# Exploring a minibinder against a ribonuclease P protein

The starting design is a helical minibinder of 66 residues: DRRLRELEENLKQVLEFISDGKDTPALQKAKAALEDAIKNIGNYSYEELERTILRSMIAIVYADEQ

Its target is the ribonuclease P protein component from Barnesiella: MNDHKLPKNEKLCSRTAIDRLFAEGSSFIVYPIRVVYRIDDSESAPPRFFINIPKRNFKRAVKRVYLRRRIREAYRLNKQILTEPLSRQSRTAHLAFLYLDKNLNDFHFIEKKVVEILERLARKIESQQTPS

Here is the predicted structure of the unmutated complex.
């Protein structure tokens, strides 16, 4: 029931897919997280994402694991904000979350930022829909 | 021009982030591109500026793989 690992169908790990995300995608920041995203009209699948905690800010792996786990959990608890609009439009997304602060920040703070990110993405998806 | 101002702020933020840490050849190339984009911002389209930002961010991502 509760799984600590990201489901395979939500993990973005292909070098080709990651290259395409950054070549064709767009970005915005909800400090301290920058989001890179690409919306795909050609399929209806769960969004795929990865989380980057740059080693230049966090030399200790335990801190990077902490942040990655917190962002992943925040996404898991709130992902319907994004997945519901995508599903309604038969679309999917590829995402990257890049953590750009040197502070660890607690879960409450991280979840608020992730929710804001998901809400912004949902608005972008809905604003692209043309009335018929 | 609010969109241009936002792009300039993003370019500077990424440049500052890259400059504060370990250097690699890919990050040096990204730094040079960011510096050029900021200095000559009027010569670039919004699309070109966004591409420079994203190209710089992927250099950060791949620097962590090694």

The binder's third helix lays Leu54, Met57, Ile58 and Val61 across a largely hydrophobic surface that includes target Phe22, Val36, Phe50 and Leu98, while binder Tyr62 and Asp64 add hydrogen bonds. The first helix and the following loop reach target Arg34, Arg56 and Lys102.

All structures and changes in binding are computed predictions, with no experimental confirmation. Each variant makes replacements in the running best, which begins as the starting design.

## p.Ile58Met

What does methionine do at binder position 58? Predicted binding stays about the same, so the starting design is retained. Isoleucine touches target Ile18 and Phe22, whereas methionine keeps only Phe22, suggesting that this position can spare its Ile18 contact.

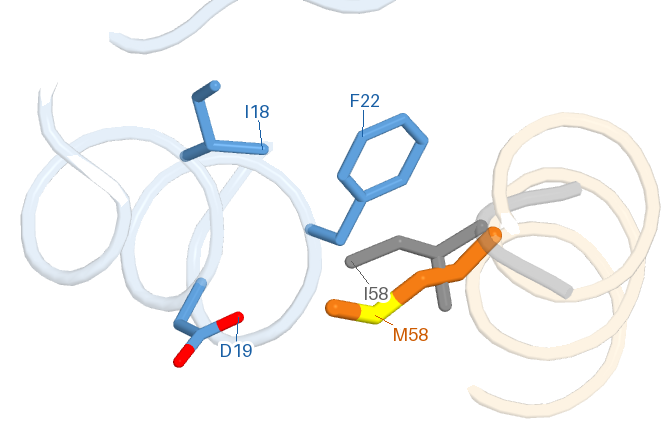
Binder p.Ile58Met, with the old side chain in gray, the new one in orange, and target Ile18, Asp19 and Phe22 in blue. Here and below, any dashes link polar atoms that lie close in one sampled model; some don't hold up in repeat predictions, and the text doesn't count them.

## p.Tyr62Val

How does valine compare with binder Tyr62? It is predicted to weaken binding greatly and is discarded. Tyrosine hydrogen-bonds to target Arg15 and Asp19 and rests against Arg15 and Ile18. Valine, short and without a hydroxyl, only grazes Arg15, which probably explains the loss. Binder Val61 also parts from target Leu98.

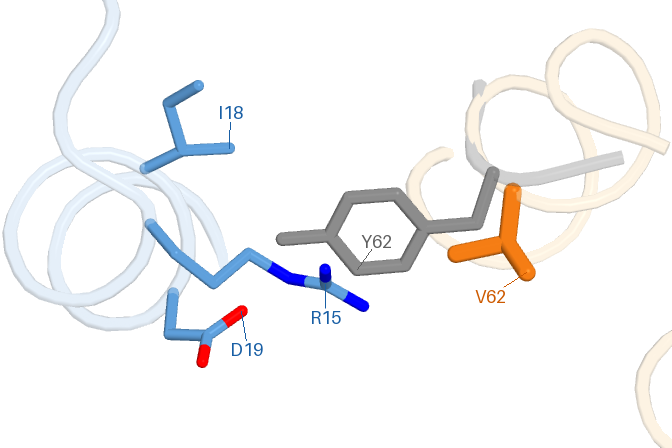
Binder p.Tyr62Val beside target Arg15, Ile18 and Asp19.

## p.Asp64Gln

What follows when binder Asp64 becomes glutamine? The replacement is predicted to weaken binding, and aspartate stays. Both residues lie against target Pro54 and Lys55. Glutamine hydrogen-bonds to the backbone of target Ile53 and Lys55, but loses the bond to target Asn52 and the one from its own backbone to Lys55. The shorter aspartate seems to fit this network better.

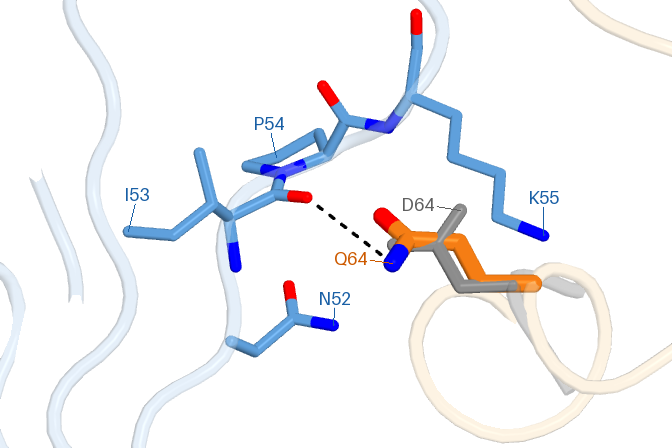
Binder p.Asp64Gln with target Asn52, Ile53, Pro54 and Lys55.

## p.Asn10Phe and p.Asp64Pro

How do phenylalanine at 10 and proline at 64 fare together? The pair is predicted to weaken binding and is dropped. Phenylalanine touches target Arg34 and Leu100 but gives up asparagine's hydrogen bond to Arg34. Proline loses all of aspartate's hydrogen bonds and scarcely reaches target Lys55.

Binder Gln13 and Ile18 also lose their bonds to target Arg34 and Arg56, respectively, although binder Glu50 gains one to target Ser27. Lost hydrogen bonding is a plausible cause, but neither replacement can be singled out.

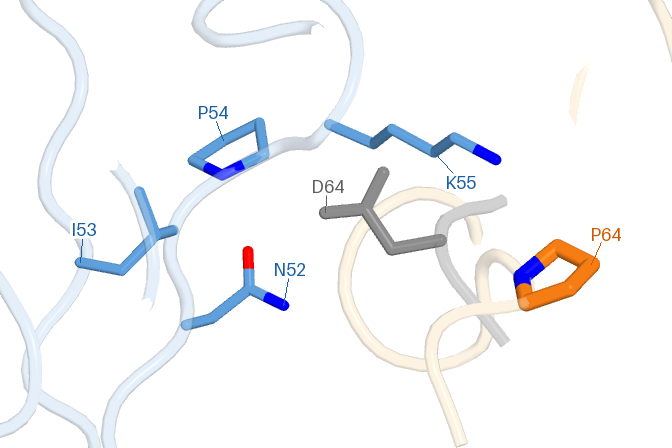
Binder p.Asp64Pro near target Asn52, Ile53, Pro54 and Lys55.

## p.Asn10Ser

What happens with serine at binder position 10? It is predicted to strengthen binding, and this variant becomes the running best. Serine keeps the hydrogen bond to target Arg34 without leaning against that residue as asparagine does. A smaller polar group may make the bond with less crowding, though the contacts alone do not explain the gain.

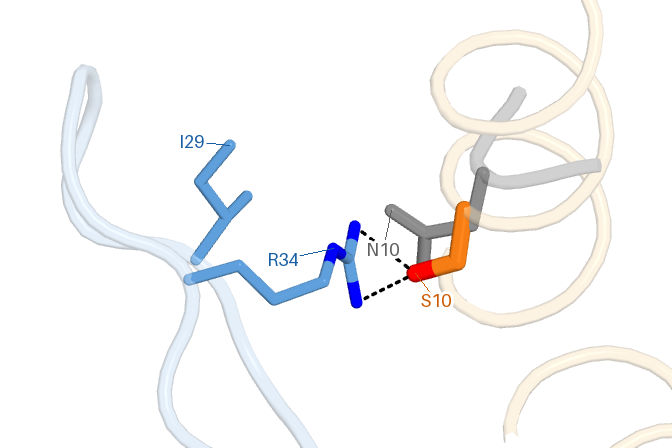
Binder p.Asn10Ser alongside target Ile29 and Arg34.

## p.Leu54Thr and p.Ile58Leu

What comes of pairing threonine at 54 with leucine at 58? Together they are predicted to strengthen binding, and both join Ser10 in the running best. Binder Leu54 spreads over target Phe22, Gly25, Ser26 and Val36. Threonine narrows this to Phe22 but adds a hydrogen bond to its backbone, which a leucine side chain cannot offer.

Position 58 touches target Phe22 either way, and binder Arg51 gains contact with target Ala23. The new bond is a likely contributor, although this variant does not separate the replacements.

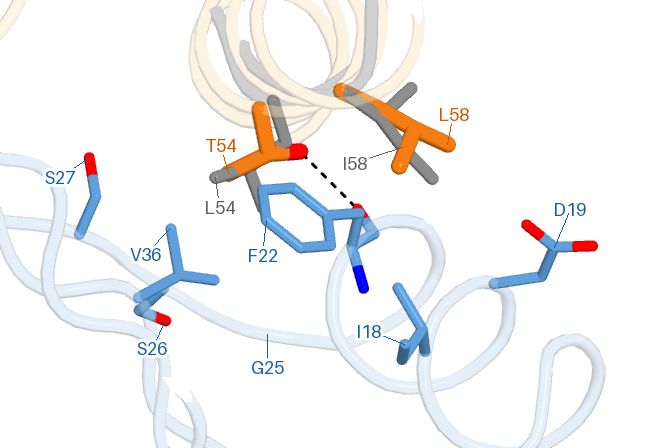
Binder p.Leu54Thr and p.Ile58Leu with target Ile18, Asp19, Phe22, Gly25, Ser26, Ser27 and Val36.

## p.Phe17Leu, p.Met57Ala and p.Leu58Gln

What is the effect of leucine at 17, alanine at 57 and glutamine at 58? This combination is predicted to weaken binding and is set aside. Binder Phe17 meets target Pro54, Arg56, Asn57 and Leu100, while leucine reaches only Pro54. Binder Met57 covers target Phe22, Arg34, Val36 and Leu98, while alanine merely brushes Phe22 and Leu98.

Glutamine stays against target Phe22 and adds a hydrogen bond to target Asp19. The thinner packing at the other two positions may outweigh that addition.

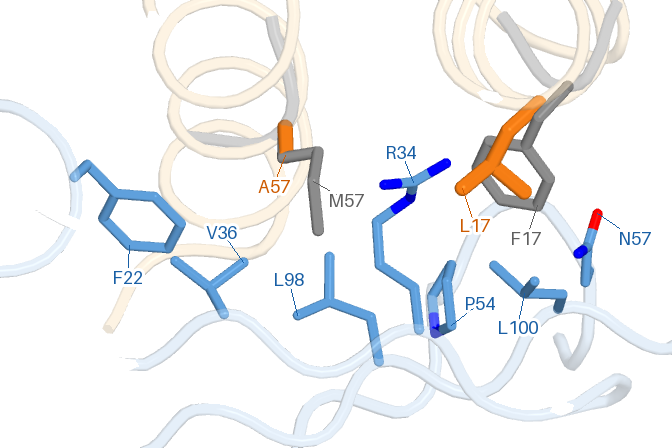
Binder p.Phe17Leu and p.Met57Ala among target Phe22, Arg34, Val36, Pro54, Asn57, Leu98 and Leu100.

## p.Glu8Tyr, p.Asp23Ser and p.Met57Leu

How does the binder respond to tyrosine at 8, serine at 23 and leucine at 57? The set is predicted to strengthen binding, so all three enter the running best. Positions 8 and 23 have no consistent target contact before or after. Leucine retains methionine's contacts with target Phe22, Arg34 and Leu98 but loses Val36. Its lower flexibility might help, yet the contacts reveal neither a clear cause nor which replacement matters.

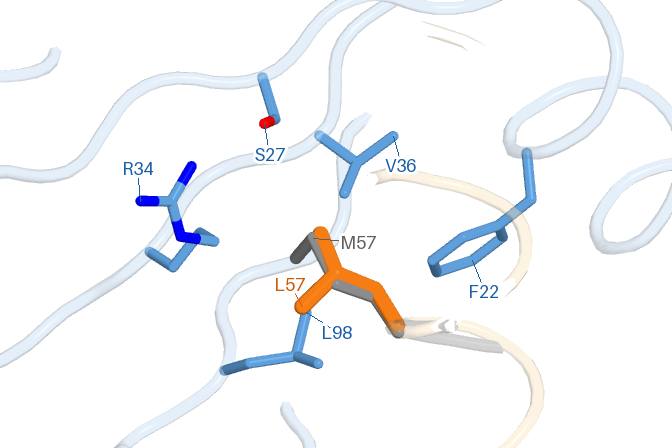
Binder p.Met57Leu facing target Phe22, Ser27, Arg34, Val36 and Leu98.

## p.Glu50Met, p.Ile53Val and p.Leu58Lys

Where do methionine at 50, valine at 53 and lysine at 58 lead? Predicted binding is essentially unchanged, and none is kept. Methionine trades glutamate's hydrogen bond to the target Ser27 backbone for packing against that residue. Valine, like isoleucine, only skims the target. Lysine keeps contact with target Phe22 and forms a salt bridge with target Asp19. These effects may cancel, or each may be small.

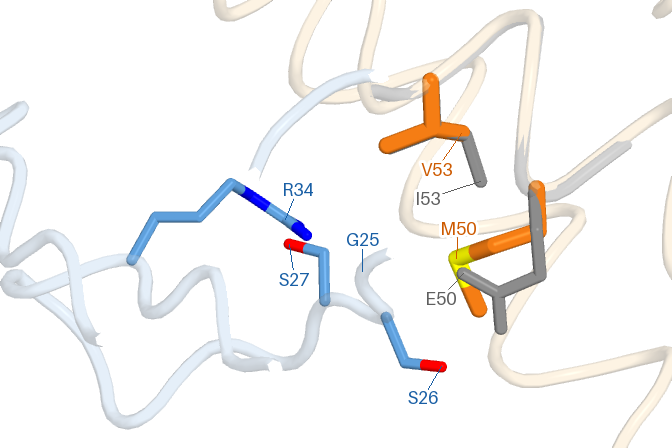
Binder p.Glu50Met and p.Ile53Val near target Gly25, Ser26, Ser27 and Arg34.

## p.Asp20Asn and p.Thr54Leu

What if position 20 becomes asparagine while 54 returns to leucine? Doing both is predicted to weaken binding, so the running best stands. Asparagine loses aspartate's salt bridge with target Lys102 and its backbone hydrogen bond to target Arg56. Leucine regains its broad footprint but forfeits the bond to the target Phe22 backbone, and binder Arg51 loses its hold on target Ala23 and Glu24. From this variant alone, either replacement could be responsible.

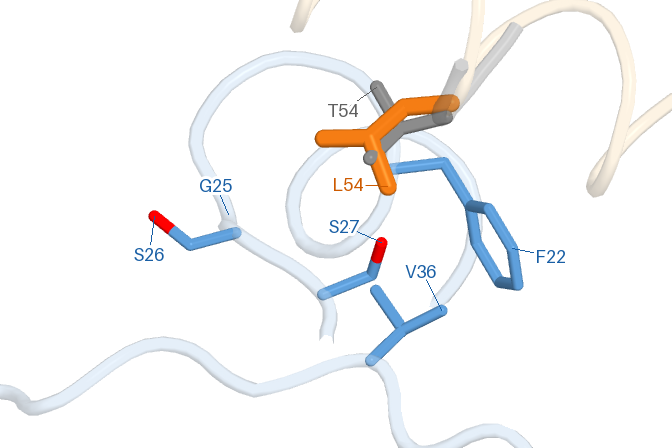
Binder p.Thr54Leu with target Phe22, Gly25, Ser26, Ser27 and Val36.

## p.Asp20Asn

What does asparagine at 20 do by itself? It leaves predicted binding about level and is not adopted. The links to target Lys102 and Arg56 disappear again, so they seem dispensable, as salt bridges exposed to water often are. By inference, p.Thr54Leu drives the previous variant's decline, and a hydrogen bond suits position 54 better than wider hydrophobic contact.

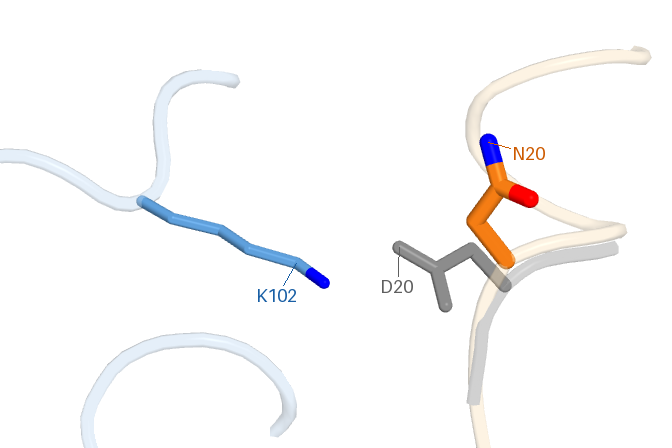
Binder p.Asp20Asn beside target Lys102.

## p.Phe17Tyr

Does adding a hydroxyl to binder Phe17 matter? No appreciable change in binding is predicted, and phenylalanine remains. Tyrosine still touches target Arg56, Asn57 and Leu100 and gains a hydrogen bond to Asn57, but leaves Pro54. Binder Asp20 and Glu50 also lose hydrogen bonds to the target, perhaps offsetting the new one.

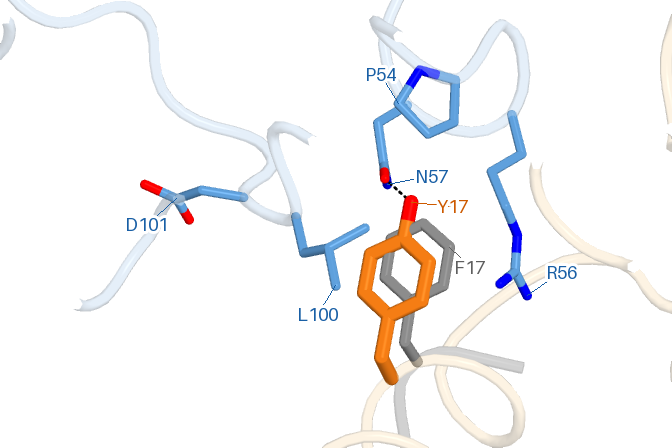
Binder p.Phe17Tyr among target Pro54, Arg56, Asn57, Leu100 and Asp101.

## p.Phe17Tyr, p.Ile18Glu and p.Val61Leu

How does that tyrosine fare with glutamate at 18 and leucine at 61? The trio is predicted to weaken binding severely and is rejected. Position 17 now touches only target Arg56, and the backbone hydrogen bonds from binder positions 18, 20 and 22 to that arginine vanish, as does the salt bridge to target Lys102. Leucine keeps valine's contacts with target Phe50 and Asn52 but loses Leu98.

Since tyrosine alone is tolerated, suspicion falls on the other replacements or the combination. Glutamate may unsettle the neighboring loop, or leucine may fit poorly in valine's space.

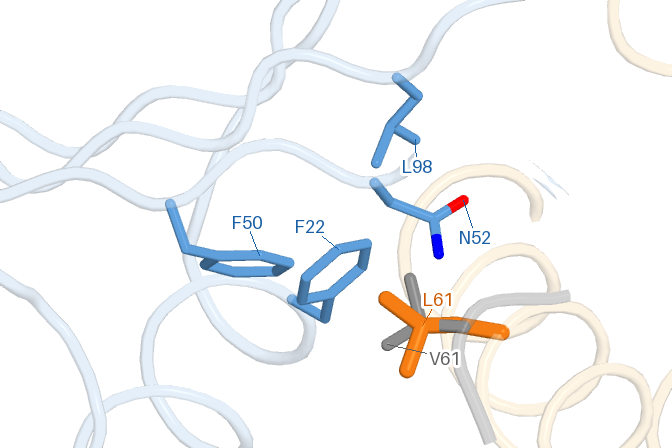
Binder p.Val61Leu facing target Phe22, Phe50, Asn52 and Leu98.

## p.Ser10Asn

What happens when binder position 10 goes back to asparagine? The reversal is predicted to weaken binding, so serine is retained. Both hydrogen-bond to target Arg34, but asparagine also presses against it, and binder Glu50 loses its bond to the target Ser27 backbone. Serine is thus favored in two sequence backgrounds despite making less contact.

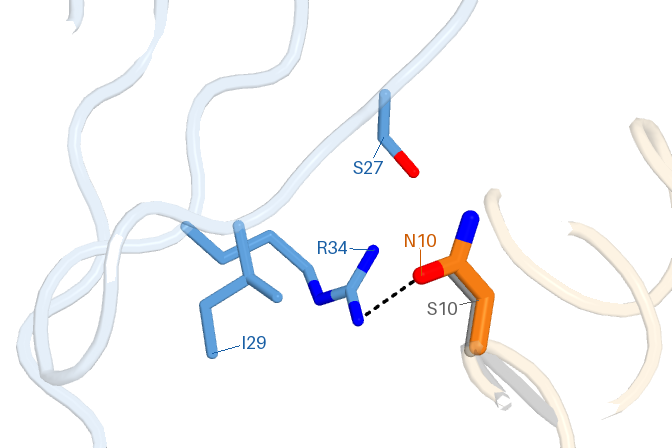
Binder p.Ser10Asn near target Ser27, Ile29 and Arg34.

## p.Gln13Asn and p.Phe17Tyr

What results from asparagine at 13 with tyrosine at 17? Binding is predicted to stay much as it is, and neither is carried forward. Asparagine preserves glutamine's hydrogen bond to target Arg34 but no longer reaches target Ile29. Tyrosine keeps all of phenylalanine's partners and bonds to target Asn57, while binder Asp20 loses its backbone bond to target Arg56. Again, the hydroxyl brings no evident net benefit.

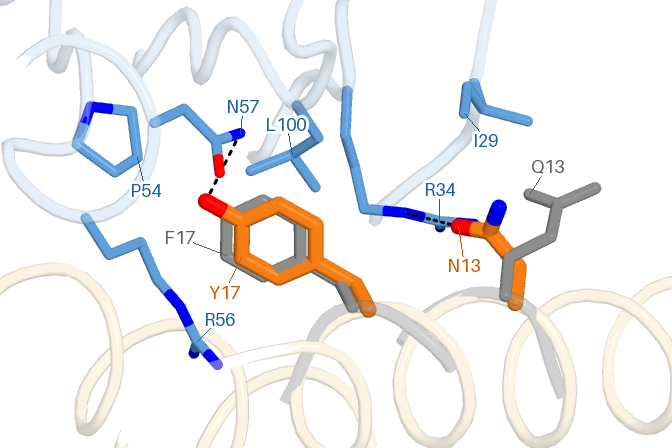
Binder p.Gln13Asn and p.Phe17Tyr with target Ile29, Arg34, Pro54, Arg56, Asn57 and Leu100.

## p.Leu57Phe

How does an aromatic ring do at binder position 57? Phenylalanine is predicted to weaken binding, and leucine stays. The ring keeps leucine's contacts with target Phe22, Arg34 and Leu98 and adds Leu100, but binder Val61 loses touch with target Leu98. The extra bulk may disturb how the next helical turn sits.

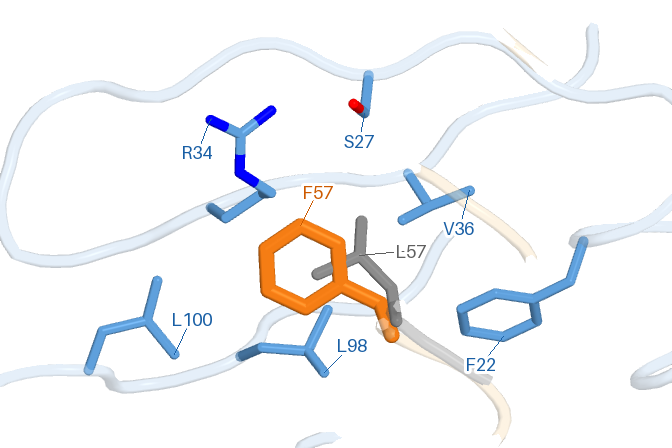
Binder p.Leu57Phe among target Phe22, Ser27, Arg34, Val36, Leu98 and Leu100.

## What the predictions favor for this target

The best design overall has this sequence: DRRLRELYESLKQVLEFISDGKSTPALQKAKAALEDAIKNIGNYSYEELERTITRSLLAIVYADEQ

It carries p.Glu8Tyr, p.Asn10Ser, p.Asp23Ser, p.Leu54Thr, p.Met57Leu and p.Ile58Leu. Together these are predicted to strengthen binding greatly over the starting design, and the interface is modelled with confidence.

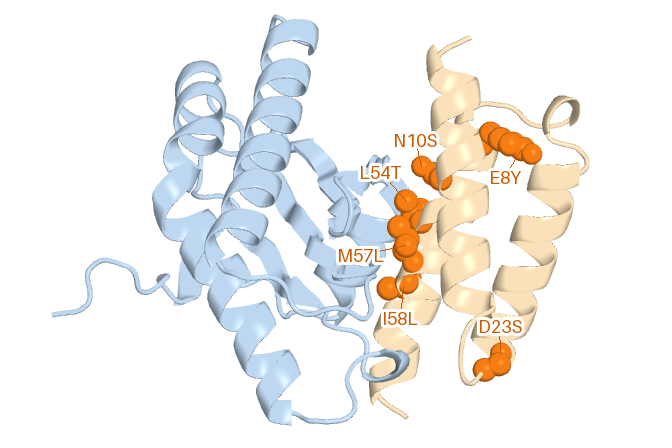
The whole final complex, with the target in pale blue, the binder in pale orange and side chains that differ from the start as orange spheres.

The predictions favor moderately sized hydrophobic side chains along the binder's third helix, with Leu57 and Val61 covering target Phe22, Phe50 and Leu98. Binder position 58 appears more tolerant, as every residue tried there reaches target Phe22. On the first helix, an aromatic ring at 17, either phenylalanine or tyrosine, suits the surface around target Arg56 and Asn57.

Around this core, well-placed polar groups are preferred: a small serine at 10 for target Arg34, threonine at 54 for the target Phe22 backbone, tyrosine at 62 for target Arg15 and Asp19, and aspartate at 64 for target Asn52 and Lys55.

Single replacements argue against valine at 62 above all, and against glutamine at 64, phenylalanine at 57 and asparagine at 10. Combined replacements caution, less directly, against leucine at 54, shrinking 17 and 57 together, and pairing glutamate at 18 with leucine at 61. Extra contacts and salt bridges bring no reliable predicted gain, so the favored side chains are those that fit the available space and preserve the key hydrogen bonds.